Q: How does a nanobody grip a site where charged arginines sit among small and hydrophobic residues, spread over a helix, strands and a loop? The target is a CMP/dCMP-type deaminase domain-containing protein.

Target sequence: MEDDGTIRSLIGRAAAVLRPHRTRQGRLLGDVGAAVLSADGNIYTGVCVDTPSWGLCAERSALAAMIGRGEYRIDKVVAVWRNEETGRLHVLAPCGVCREFMRQIDDDNLEADVILGGTETRKLRELLPAHAWPEPLEEG

Starting nanobody: EVQLVESGGGLVQPGRSLTLSCAASGFTAEYYENGWYRQAPGKQRELVAAIVGDVTWYADSVKGRFTISRDNAKNSIYLQMNSLRPEDTALYYCAAYSLDDDVDYWGQGTQVTVSS

Co-folded model of the target and the binder:
Amino acid sequence: MEDDGTIRSLIGRAAAVLRPHRTRQGRLLGDVGAAVLSADGNIYTGVCVDTPSWGLCAERSALAAMIGRGEYRIDKVVAVWRNEETGRLHVLAPCGVCREFMRQIDDDNLEADVILGGTETRKLRELLPAHAWPEPLEEG
Amino acid sequence: EVQLVESGGGLVQPGRSLTLSCAASGFTAEYYENGWYRQAPGKQRELVAAIVGDVTWYADSVKGRFTISRDNAKNSIYLQMNSLRPEDTALYYCAAYSLDDDVDYWGQGTQVTVSS
């Protein structure tokens, strides 16, 4: 079921959680925001958390919240960044780690809509060619 | 022809309210991020409020006092400004940013002056 307003609303939800913060040590946190619409119609949001040991993309932050509520299937996902100098909001494609993360949560997520702009989506399967793993490893 | 035309600016006393309007033509404002920016003399232009879909964002300096809205039937964007302060004095611009490419549109600006 398509809802053109749903894509723009999800972009807005991702933008609303942006919390850019520079620590005293110079680390920039929260400058990318993400929103996930679950297959059950719930929305989960998150921001990026990058530290020297480990980086958590905004998409994975939002997906962790979704999983914490017992949901595993994604309808739509989006990430955004706002340029502080111009005020302009930009939609970001997910990194390769986030793409594979979504697939490994549930194979049904190959049909998730990855939002790439206000009018542009791609199915996750289109962003992960050659994604299949051998059955024993996939089950691990 | 693409246009954004602001109206509703003026001189008001502190503590009063104004509503700014922005009429869009030549494109559908709903499909863009719509924002109100302001530029005070000697300062850089700053985003004060934005709307994407039905979700709004506000700069800390105006939270609780300003409300952005969009009327899709009129293809218009509004800024309700309450409890105005002298530091809100600025030229206010309406803008629309594409979410798909680098296209943006700007209005000519409308002056808001808050003084006794």

A: It has to suit both charge and shape. The structures and outcomes here are all computed, not measured. At the start, the binder's CDR1 meets target R8, R82 and L89, CDR2 lies along the target helix, and CDR3 reaches target R88, G118 and T119. Numbering is sequential along each chain, with no antibody scheme. Each step alters the incumbent, the best binder so far.

Q: How would you describe the impact of D54F with D102K?

A: Negative, by prediction. D54 in CDR2 hydrogen-bonds to target S9, and D102 in CDR3 forms a salt bridge with target R88. Lysine may repel that arginine, but the variant cannot be placed reliably, and neither swap can be blamed alone.

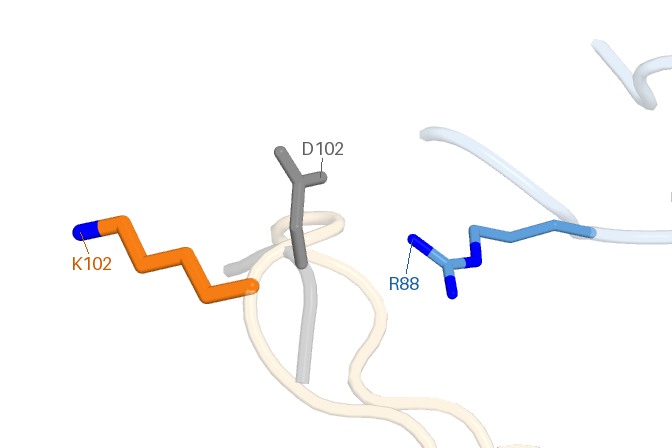
D102K overlaid on the earlier pose near target R88, with the old side chain gray, the new one orange and the target blue. Here and below, any dashes link polar atoms that lie close in one sampled model; the text follows the consensus of the predictions, so the two can differ.

Q: What is your best estimate: does V55N strengthen, weaken or preserve binding?

A: Preserves it, by this estimate. The CDR2 valine rests against target S9, G12 and R13, while asparagine meets G12 and A15 in a shifted pose. Binder Y31 gains contacts as E30 loses its salt bridge to target R8, perhaps an even trade. Valine stays.

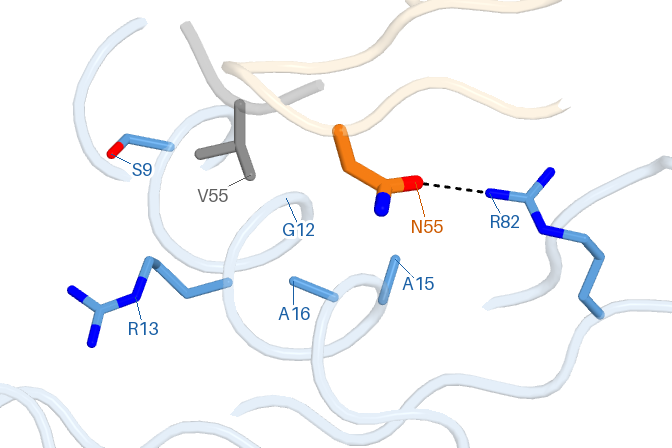
V55N with target S9, G12, R13 and A15.

Q: Is the Y97F variant a stronger binder than the incumbent, or a weaker one?

A: A stronger one, as modelled, so Y97F is carried forward. Both rings at this CDR3 position lie against target R88. Phenylalanine gives up a hydrogen bond to the backbone of target T86, and binder D102 loses its backbone bond to R88. The hydroxyl seems dispensable, though these losses do not explain the gain.

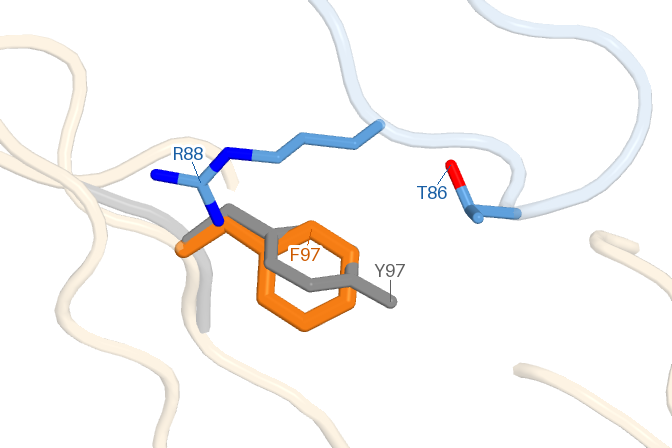
Y97F with target T86 and R88.

Q: What impact does F97L have?

A: Strongly negative, the predictions say. Leucine fails to keep the ring's contact with target R88, and binder L99 loses its backbone hydrogen bond to target G118. A flat aromatic face probably supports the arginine better than a branched chain can.

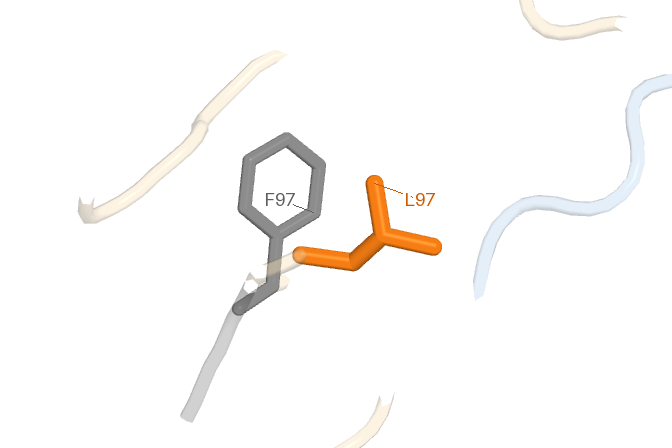
F97L, with the old binder overlaid on the new pose and no target residue close enough to draw.

Q: Would you expect E33R to strengthen, weaken or preserve binding?

A: Weaken it greatly, by this estimate. E33 in CDR1 pairs with target R82 and touches L89, and the arginine variant has no dependable pose. Putting a positive charge opposite another is the likely cause.

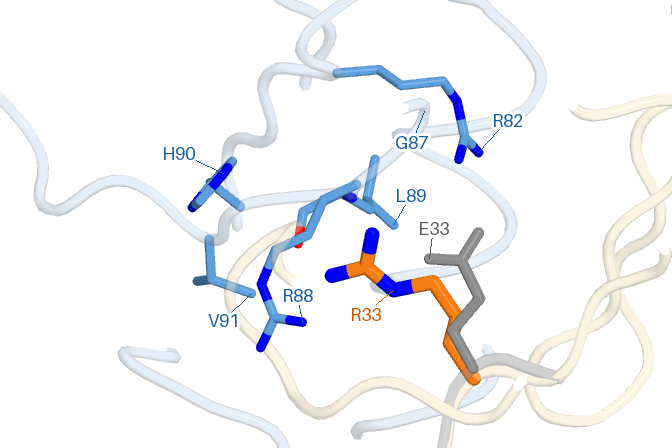
E33R overlaid on the earlier pose, near target R82, R88 and L89.

Q: Does V55Y make a stronger binder or a weaker one?

A: A weaker one, as computed. Tyrosine sits farther along the target helix than valine, at A15 and A16. The pose moves, and binder D54 loses its hydrogen bond to target S9. Since asparagine is tolerated here, bulk looks more troublesome than polarity.

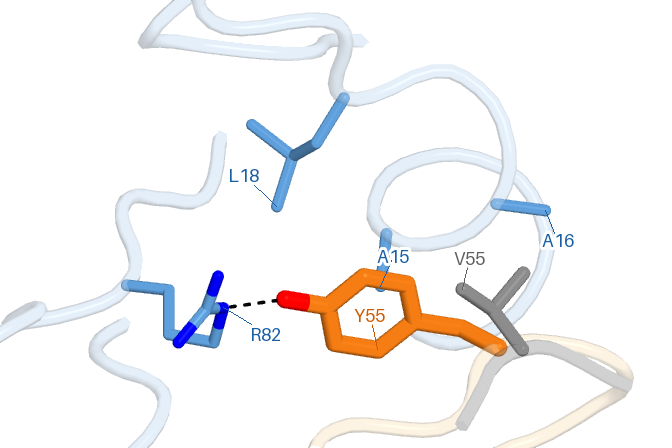
V55Y near target A15 and A16, with the old binder overlaid on the new pose.

Q: How would you describe the effect of D102Y?

A: Very negative, by prediction. In this incumbent D102 only grazes target R88, and tyrosine finds no lasting partner. Elsewhere, binder L47, V52 and D54 lose contacts with target R82, G12 and S9, respectively. A negative charge near R88 may matter more than the light contact suggests.

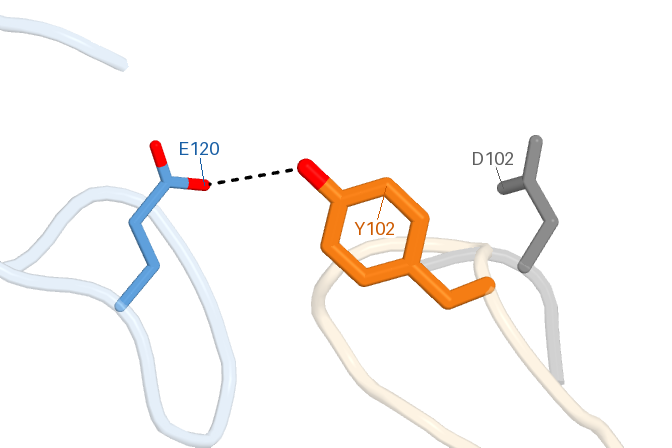
D102Y near target E120, with the old binder overlaid on the new pose.

Q: Do Y31D and D100Y together strengthen, weaken or preserve binding?

A: They weaken it sharply, by this estimate. In CDR1, D31 replaces tyrosine's packing against target R8 with a salt bridge. In CDR3, Y100 still hydrogen-bonds to target T119 and reaches G117, but lacks aspartate's bond to the G118 backbone. Binder D54 also lets go of target S9. The swaps cannot be judged separately, but a new salt bridge evidently guarantees nothing.

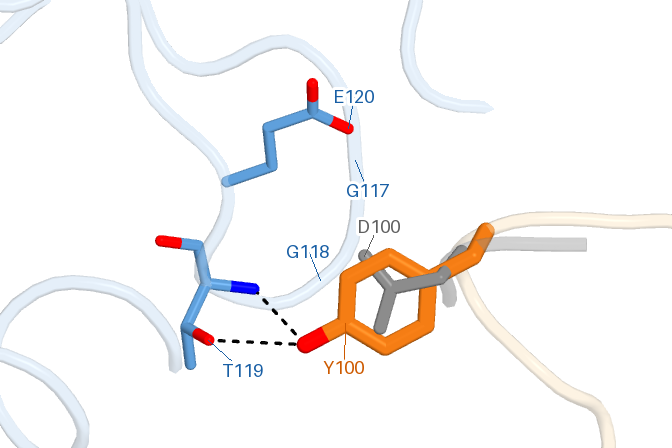
D100Y with target G117, G118, T119 and E120.

Q: Which better describes the E33V variant, stronger or weaker?

A: Much weaker, as modelled. Valine keeps neither the salt bridge to target R82 nor the contact with L89, and binder V52 comes away from target I11 and G12. Simply removing the glutamate appears costly, even without reversing the charge.

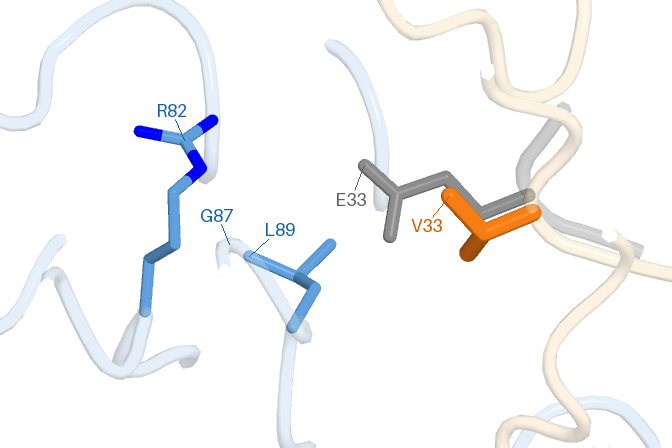
E33V with target R82, G87 and L89.

Q: What is the impact of V103Q?

A: Negligible, by prediction. This CDR3 valine only brushes target R88, and glutamine makes no consistent contact, so there seems to be little at stake. The incumbent is unchanged.

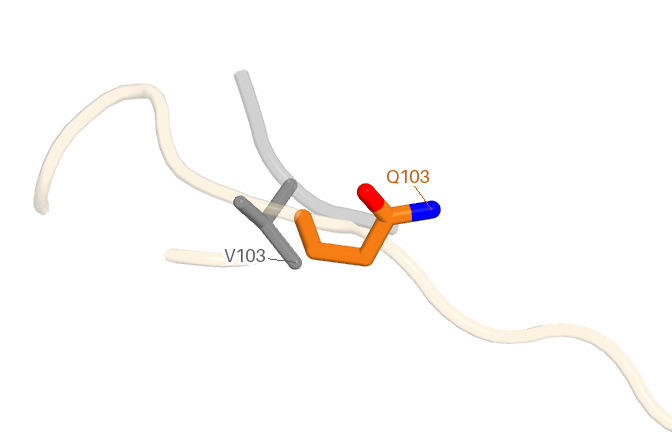
V103Q, with no target residue near enough to show.

Q: What is your estimate for E30Y: is binding strengthened, weakened or preserved?

A: Greatly weakened, by this estimate. E30 in CDR1 holds target R8 through a salt bridge and a backbone hydrogen bond. Tyrosine lies against target G5 instead, and the binder shifts, gaining some contacts and losing others. The charge pair may help set its alignment on the helix.

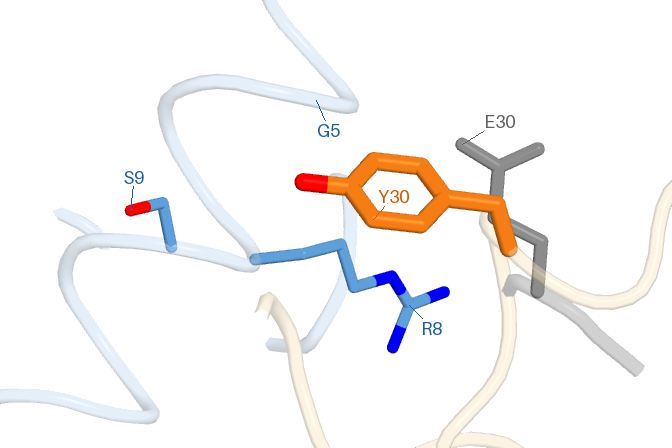
E30Y with target G5, R8 and S9.

Q: Is a variant with E33N and D102E stronger or weaker than the incumbent?

A: Far weaker, as computed, with no trustworthy pose. Asparagine removes the charge facing target R82, while glutamate lengthens the acid near target R88. The result fits the other swaps at binder position 33, though this step does not isolate E33N.

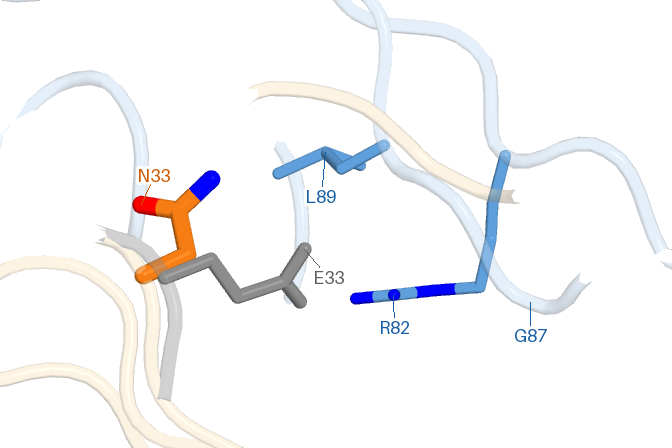
E33N overlaid on the earlier pose, near target R82, G87 and L89.

Q: How do S98Y and D102N together affect binding?

A: Very negatively, the predictions say. S98 in CDR3 makes a backbone hydrogen bond to target R88, with binder D102 close by. Added bulk or lost charge could unsettle this loop, but the variant's placement is too uncertain to tell.

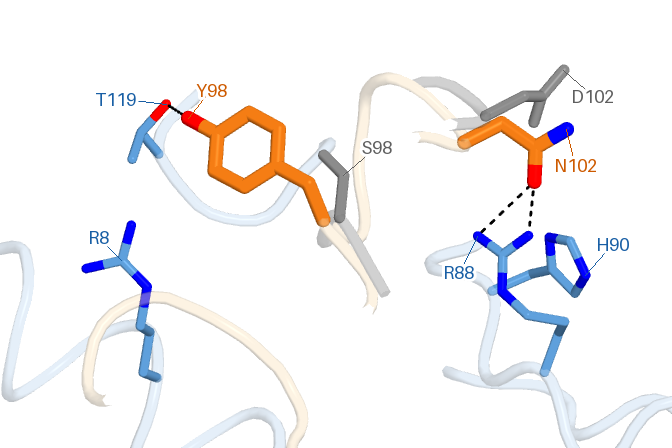
S98Y and D102N with target R8, R88, H90 and T119.

Q: Would you estimate that T56A strengthens, weakens or preserves binding?

A: Strengthens it, by this estimate, and T56A joins Y97F in the incumbent. Threonine and alanine alike hardly reach target A16 from this CDR2 position. Binder E30 gains packing against target R8, but the local contacts offer no clear explanation.

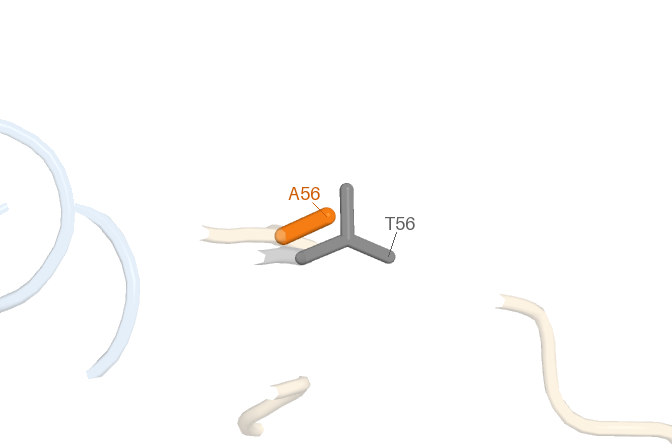
T56A, with no target residue close enough to draw.

Q: Do E33D and F97L give a stronger binder or a weaker one?

A: A much weaker one, as modelled, without a reliable pose. Aspartate keeps the charge that faces target R82 but has less reach, and leucine removes the ring against target R88. F97L is already damaging alone, so the cost of the shorter acid remains unknown.

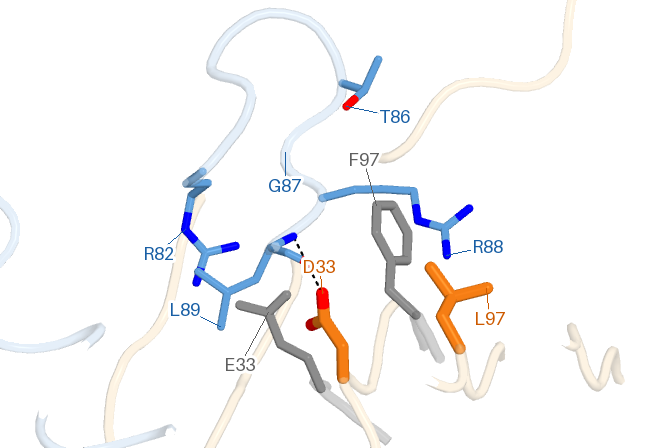
E33D and F97L with target R82, R88 and L89.

Q: How would you describe the impact of A56L with D100N?

A: Strongly negative, by prediction. Leucine, in place of the marginal alanine, has no stable target contact. D100 hydrogen-bonds to target G118 and T119, whereas asparagine merely skims G117 and E120. A new salt bridge from binder D101 to target R88 does not compensate. The lost hydrogen bonds are a plausible cause, although A56L may contribute.

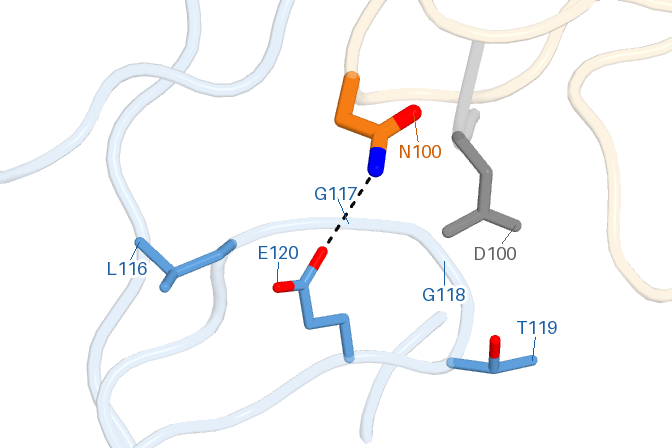
D100N with target G117, G118, T119 and E120.

Q: Do A50V and W57I strengthen, weaken or preserve binding?

A: They strengthen it, by this estimate, and both CDR2 swaps are kept. Position 50 remains at the fringe of target R82. Tryptophan touches target A16, while isoleucine covers both A15 and A16, though a few contacts elsewhere disappear, including binder V52 with target R8. A compact hydrophobic side chain may fit these alanines better, but the credit belongs to the pair.

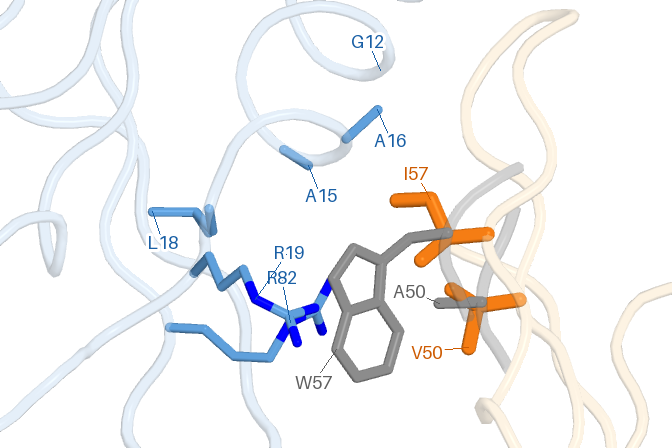
W57I and A50V with target A15, A16 and R82.

Q: Which design comes out best overall?

A: The one carrying A50V, T56A, W57I and Y97F. It is predicted to bind far better than the start, and its interface is modelled with confidence.

Final sequence: EVQLVESGGGLVQPGRSLTLSCAASGFTAEYYENGWYRQAPGKQRELVAVIVGDVAIYADSVKGRFTISRDNAKNSIYLQMNSLRPEDTALYYCAAFSLDDDVDYWGQGTQVTVSS

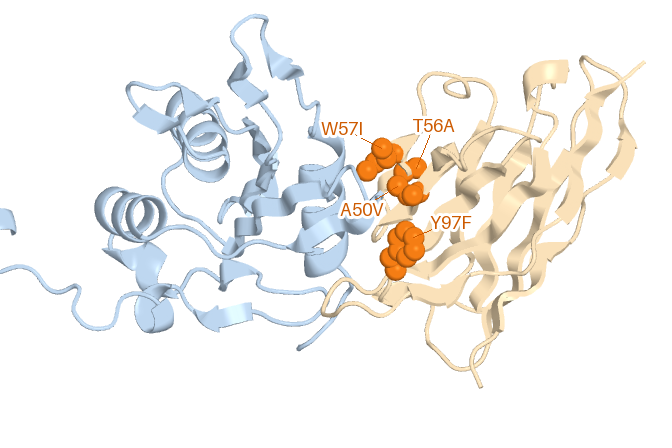
The whole final complex, with the target pale blue, the binder pale orange and the side chains that differ from the start as orange spheres.

Q: What does this target want from a binder?

A: The predictions favor acids facing its arginines: binder E30 at target R8, E33 at target R82 and D102 at target R88. CDR3 also holds R88 through backbone hydrogen bonds, while its D100 bonds to the target loop at G118. Binder position 97 does best with phenylalanine among the residues tried, although that ring is not among the final design's main contacts.

Along the target helix, they favor modestly sized side chains, with binder V52, V55 and I57 supplying hydrophobic packing, D54 bonding to target S9, and a small alanine at binder position 56. They argue against removing or reversing the arginine-facing charges, putting leucine at 97, or placing a bulky tyrosine at binder positions 30, 55 or 102.